Student: Which surface of the target, bacterial diphthine--ammonia ligase, does this 64-residue minibinder cover?

The target is MKKKIWLSWSTGKDSAYTLYRLQSENRMAVESLLTTITTDYERVSMHSTQKKCLDLQSESLGLPIVKVEIPSKCTNEIYENQFLSALNAAKTEGIDYIAYGDLFLDDIKTYRQNLHKKVEIKPIFPLWGLETKTLARQMIDLGFEAFITCIDSKKLPKSFAGRKYDHSFIDDLPDSVDPCGENGEFHTFVYNGPIFKKTISAEVGEIVERDGFIFADVAAY

The starting binder is MLTDRELIERAERRGYDPSSIAGVALAQLEARAAGEVTVVVDPYTGRLMSVEQARRYLRERLDE

The predicted pose of the binder on its target:
Amino acid sequence: MKKKIWLSWSTGKDSAYTLYRLQSENRMAVESLLTTITTDYERVSMHSTQKKCLDLQSESLGLPIVKVEIPSKCTNEIYENQFLSALNAAKTEGIDYIAYGDLFLDDIKTYRQNLHKKVEIKPIFPLWGLETKTLARQMIDLGFEAFITCIDSKKLPKSFAGRKYDHSFIDDLPDSVDPCGENGEFHTFVYNGPIFKKTISAEVGEIVERDGFIFADVAAY
Amino acid sequence: MLTDRELIERAERRGYDPSSIAGVALAQLEARAAGEVTVVVDPYTGRLMSVEQARRYLRERLDE
């Protein structure tokens, strides 16, 4: 009997690779993606494309998305209430596990485990402890394609925003930067790979700097 | 390099908006100091912010 999974979906490469790993397991059935979305971005005019990009990923992956809505001014209490509501819905649907693509941040993993103790659904971490330099190149070799959508300007120069996540990008990274971006150095939007039924047409648009981060807006269609 | 206690004290004096990245980073460090297991949500990405990210964000703002 297959275990029923909801996968925490970040739109990025780690979530996509986690899906690939889970779909390769005969013992696992991914029933839905689970994504946190912000409902009231006031200062970034391009945020409407975030919802469209997510819907295109859902369509190409052939999976529904459960959306956890949070305000942009979000306390931990608000986040936990909204997320626990989604976990309770998963329990009602007979979901066995929530999968997360976390790689090595112990405080994040511990937090998720403690949150899940409040409901009878266990978290799993299929990528936990994988060596990130090897993993980054394996994802690229497997045909995952992504754009760099956000960088921390203190960790990476502006020119890295909007680049493709390829071997050249990995080669150019400073030694201090995790090749999977797990410390928050960068984030990605994945538009192709072995799990996608078709490539999402995606282009990098406006580059916007805000509060020490540089965003590359992605237009998908 | 400022300690967590020093970061908290200086950040509290600055009076950051609780929903700003500095405000949520302060909340992360305050909870850690109280022995709680918590994280904050990054208001720009919707992702969970680690303790080390919270320290970095506050240092950047208090050193400027």

Tutor: It spans a hydrophobic patch formed by target Y79, I108 and Y111, the area around H187, and a stretch including R210, D211, F213 and F215. All structures and binding outcomes here are computed, not measured. Each candidate is compared with the parent, meaning the best design so far.

Student: Does V39P/Y44R give the target a stronger partner?

Tutor: No, a weaker one is predicted. In the parent, binder V39 makes a backbone hydrogen bond to target N76, and binder Y44 lies against target R210, D211, F213 and F215. The candidate cannot be placed reliably, so its contacts cannot tell us which mutation is responsible.

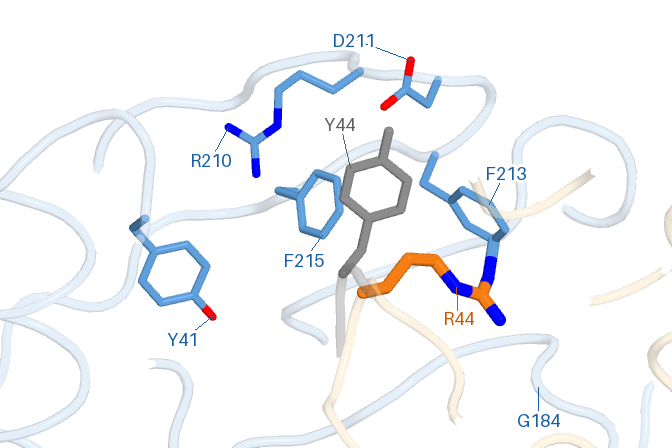
Y44R is shown near target R210, D211, F213 and F215, with the old side chain gray, the new one orange and target residues blue. Throughout, dashed lines are the polar contacts of just the one model drawn; the text goes by what most predictions agree on, which may be fewer bonds.

Student: Does V39P alone bind less or more avidly?

Tutor: Less avidly, by prediction. Proline keeps this loop position against target I108 and Y111 but loses the backbone hydrogen bond to N76, plausibly because it has no amide hydrogen. Binder T38 gains a backbone bond there, while binder V51 stops packing against target D107.

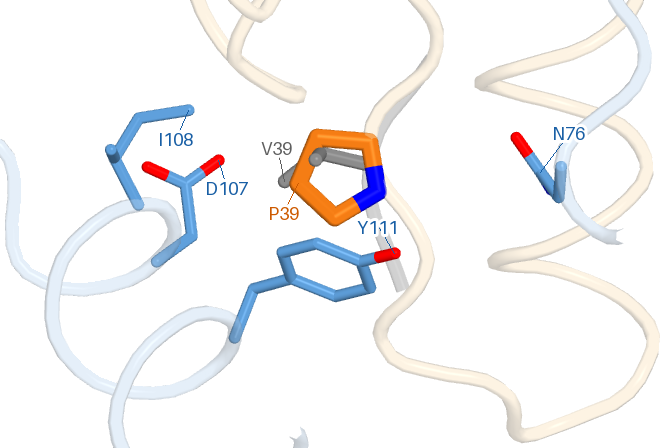
V39P is shown with target N76, D107, I108 and Y111.

Student: Would I21N/V40Y help or hurt the interaction?

Tutor: It is predicted to hurt. Binder I21, in helix 2, rests on target F213, which asparagine only grazes. Binder position 40 hardly reaches target N76 with either side chain. Lost hydrophobic packing is a plausible cause, though the mutations are not separated.

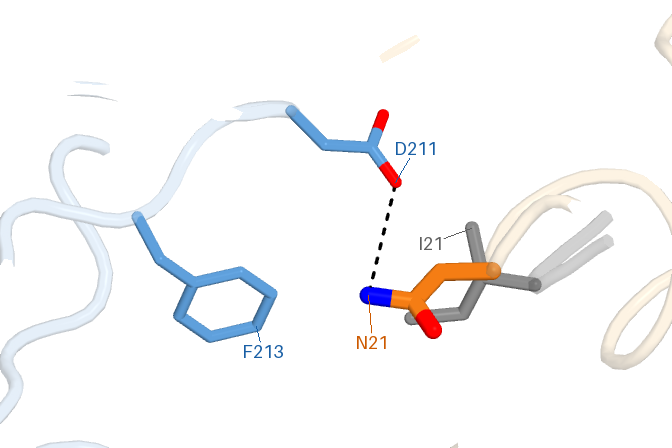
I21N is shown with target D211 and F213.

Student: Would you expect Y44H to help the binder engage?

Tutor: No, predicted engagement seems unaffected. Histidine gives up contact with target Y41 and F213, but still lies against R210, D211 and F215 and hydrogen-bonds to D211. A smaller ring apparently suffices in this loop. The parent keeps tyrosine.

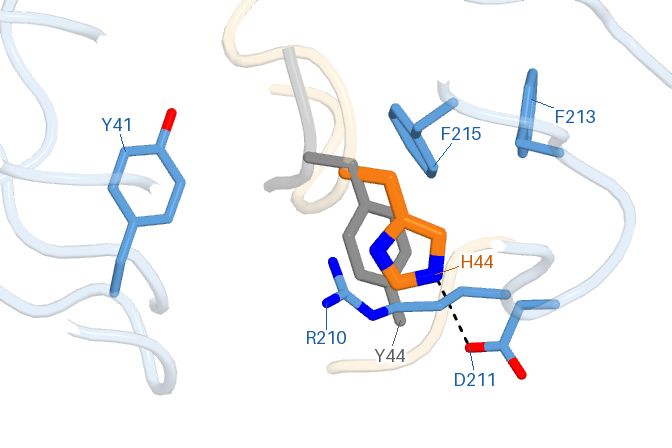
Y44H is shown with target Y41, R210, D211, F213 and F215.

Student: Does R47F make a stronger partner?

Tutor: No, it is modelled as weaker. The binder's loop arginine hydrogen-bonds to target H187 and the backbone of target S10. Phenylalanine touches both but makes neither bond, suggesting that this site needs hydrogen bonding as well as bulk.

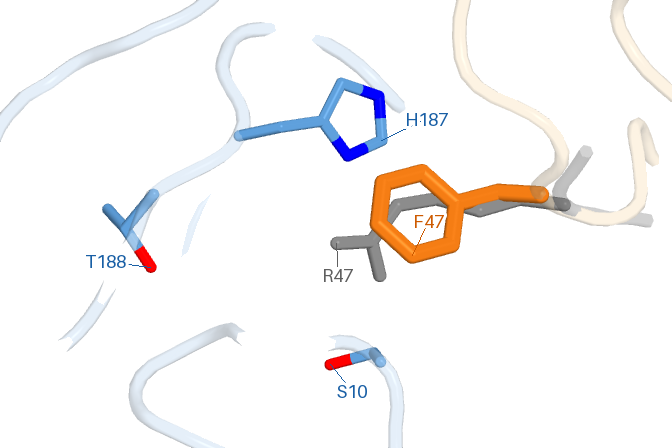
R47F is shown with target S10, H187 and T188.

Student: Does Q28K bind less or more avidly than the parent?

Tutor: Far more avidly, the prediction says. The glutamine in helix 2 scarcely reaches target D107, whereas lysine forms a salt bridge with it. Binder S50 also gains packing against target L105. The charge pair seems to outweigh lost contacts, including that of binder V39 with target I108. This candidate becomes the parent.

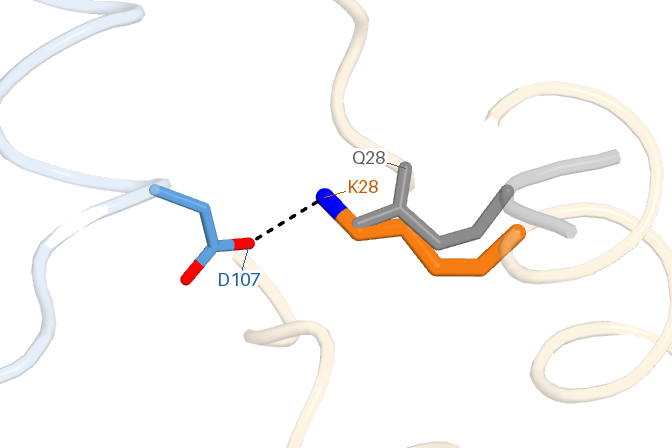
Q28K is shown with target D107.

Student: Would V39P help or hurt on this parent?

Tutor: Here it is predicted to help, and it is carried forward with K28. Valine has a backbone bond to target N76 and touches Y111; proline loses the bond but nestles against target N76, Y79 and Y111. Since the same mutation hurts without K28, the lysine may seat the loop in a way that suits proline.

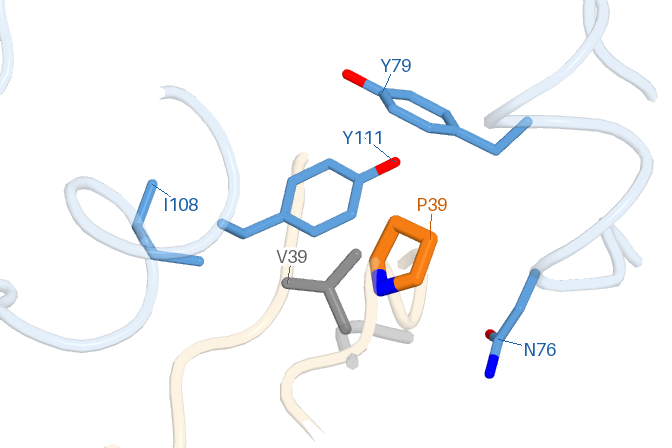
V39P is shown with target N76, Y79, I108 and Y111.

Student: Should P43D/S50T help the binder engage?

Tutor: No, it is expected to hinder engagement severely. In the parent's loop, P43 just brushes target S72, and S50 sits against target L105 and I108. No dependable bound arrangement emerges for the candidate. Altered loop shape or crowding by threonine could contribute, but neither is established.

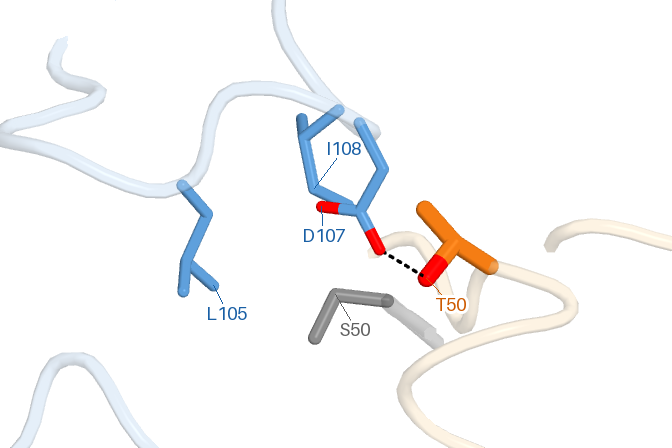
S50T is shown with target L105, D107 and I108.

Student: Does I21V give the target a stronger partner?

Tutor: No, an equivalent one is predicted, so the parent stays. Valine loses isoleucine's packing and backbone bond with target D211 but still meets target F213. Keeping that hydrophobic contact may be enough.

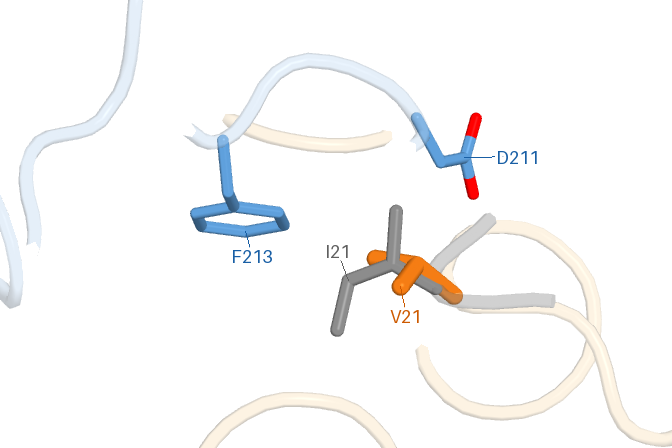
I21V is shown with target D211 and F213.

Student: Is Y44K a less or more avid binder?

Tutor: Far less avid, as modelled. Lysine still touches target D211 but loses the hydrogen bond to it and the packing against target R210 and F215. Given that histidine is tolerated on the starting design, a ring seems more useful here than a positive charge.

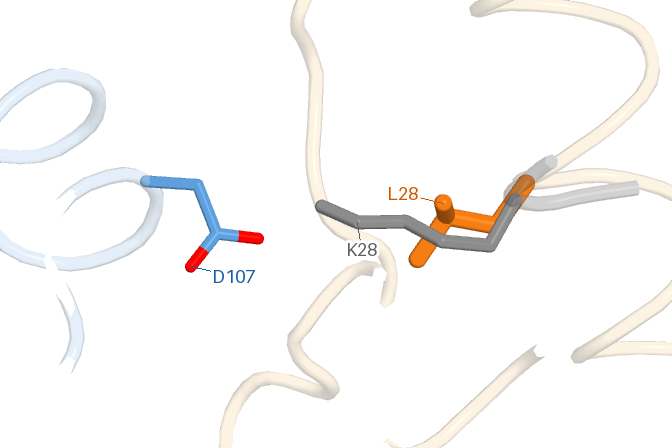
K28L is shown with target D107.

Student: That close-up aside, would K28L help or hurt?

Tutor: It is predicted to hurt greatly. Leucine cannot form the salt bridge to target D107 and finds no lasting contact. Binder P39 also leaves target N76 and Y79 for I108, supporting the idea that K28 helps position the loop.

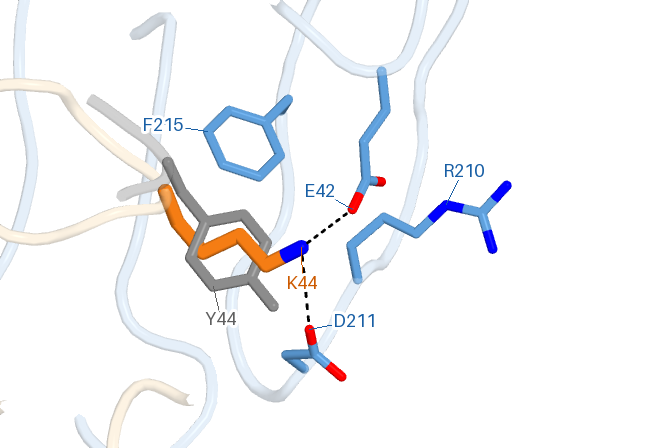
Y44K is shown with target E42, R210, D211 and F215.

Student: Would you expect I21D to help engagement?

Tutor: No, predicted engagement is far poorer. Isoleucine lies against target D211 and F213, while the aspartate candidate has no trustworthy placement. It probably both removes hydrophobic packing and brings a negative charge up to the target's own aspartate.

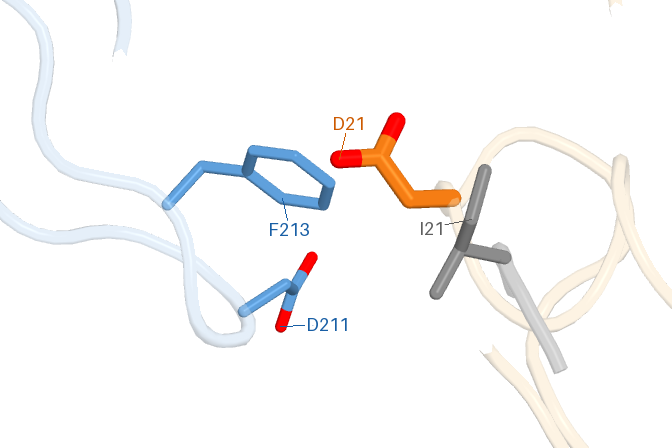
I21D is shown with target D211 and F213.

Student: Does S19E/L48I make a stronger partner?

Tutor: No, the computed partner is weaker. Of these loop residues, glutamate adds a salt bridge to target K73, which serine only touches. Isoleucine keeps leucine's contacts with target Y79 and I108 and adds Y111. These gains do not explain the decline, and neither mutation can be singled out.

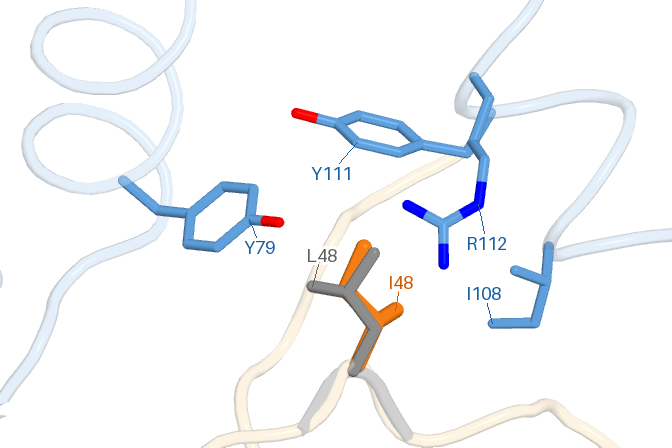
L48I is shown with target Y79, I108, Y111 and R112.

Student: Does S19M/V41W bind less or more avidly?

Tutor: Far less avidly, by prediction. Methionine touches target K73 as serine does. Binder V41 fits against target C74 and Y79, whereas tryptophan meets T36, I70 and Y79, and binder R47 loses its hydrogen bond to target H187. The large ring may displace the loop, though methionine could share the blame.

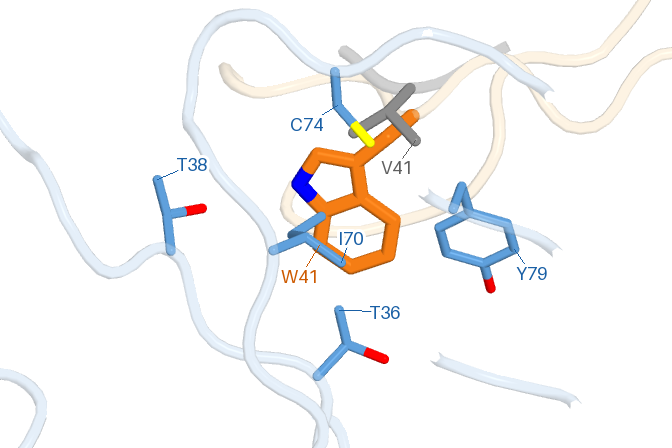
V41W is shown with target T36, I70, C74 and Y79.

Student: Would I21V/D42H help or hurt?

Tutor: It is predicted to help, and both mutations are kept. Valine preserves the contacts with target D211 and F213. Binder D42 has no stable partner, but histidine reaches from the loop to target F213. Binder R61 gains a salt bridge to target D211, as binder Y44 loses its hydrogen bond there. Because I21V alone is neutral on this parent, D42H probably supplies the gain, at least alongside valine.

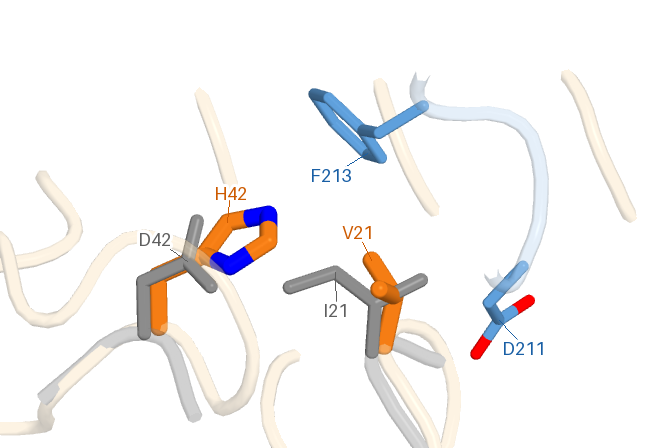
I21V/D42H is shown with target D211 and F213.

Student: Which design is best overall?

Tutor: The one carrying I21V/Q28K/V39P/D42H, predicted to bind far better than the start, with a confidently modelled interface.

Its sequence is MLTDRELIERAERRGYDPSSVAGVALAKLEARAAGEVTPVVHPYTGRLMSVEQARRYLRERLDE

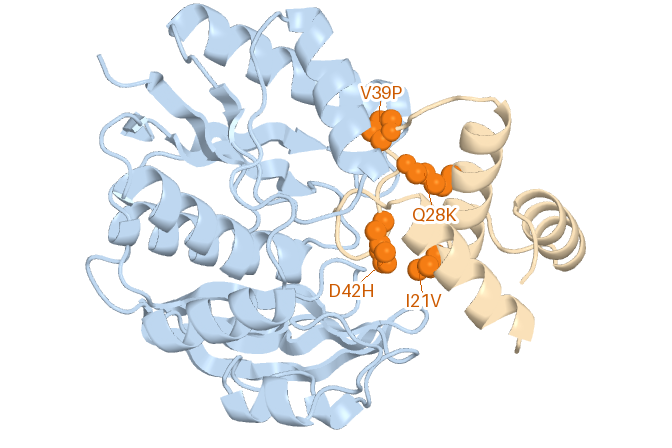
The whole final complex is shown with the target pale blue, the binder pale orange and side chains that differ from the start as orange spheres.

Student: What does this target want from a binder?

Tutor: The predictions favor lysine at binder position 28 to pair with target D107 and, with that in place, proline at 39 against target N76, Y79 and Y111. They favor valine or isoleucine at binder 21 and histidine at 42 around target F213, a ring at binder 44 against target R210 and F215, and arginine at binder 47 to hydrogen-bond with target S10 and H187.

On the binder, they disfavor aspartate at 21, leucine at 28, lysine at 44 and phenylalanine at 47. Asparagine at 21, tryptophan at 41 and arginine at 44 also look risky, though each appears only alongside another mutation.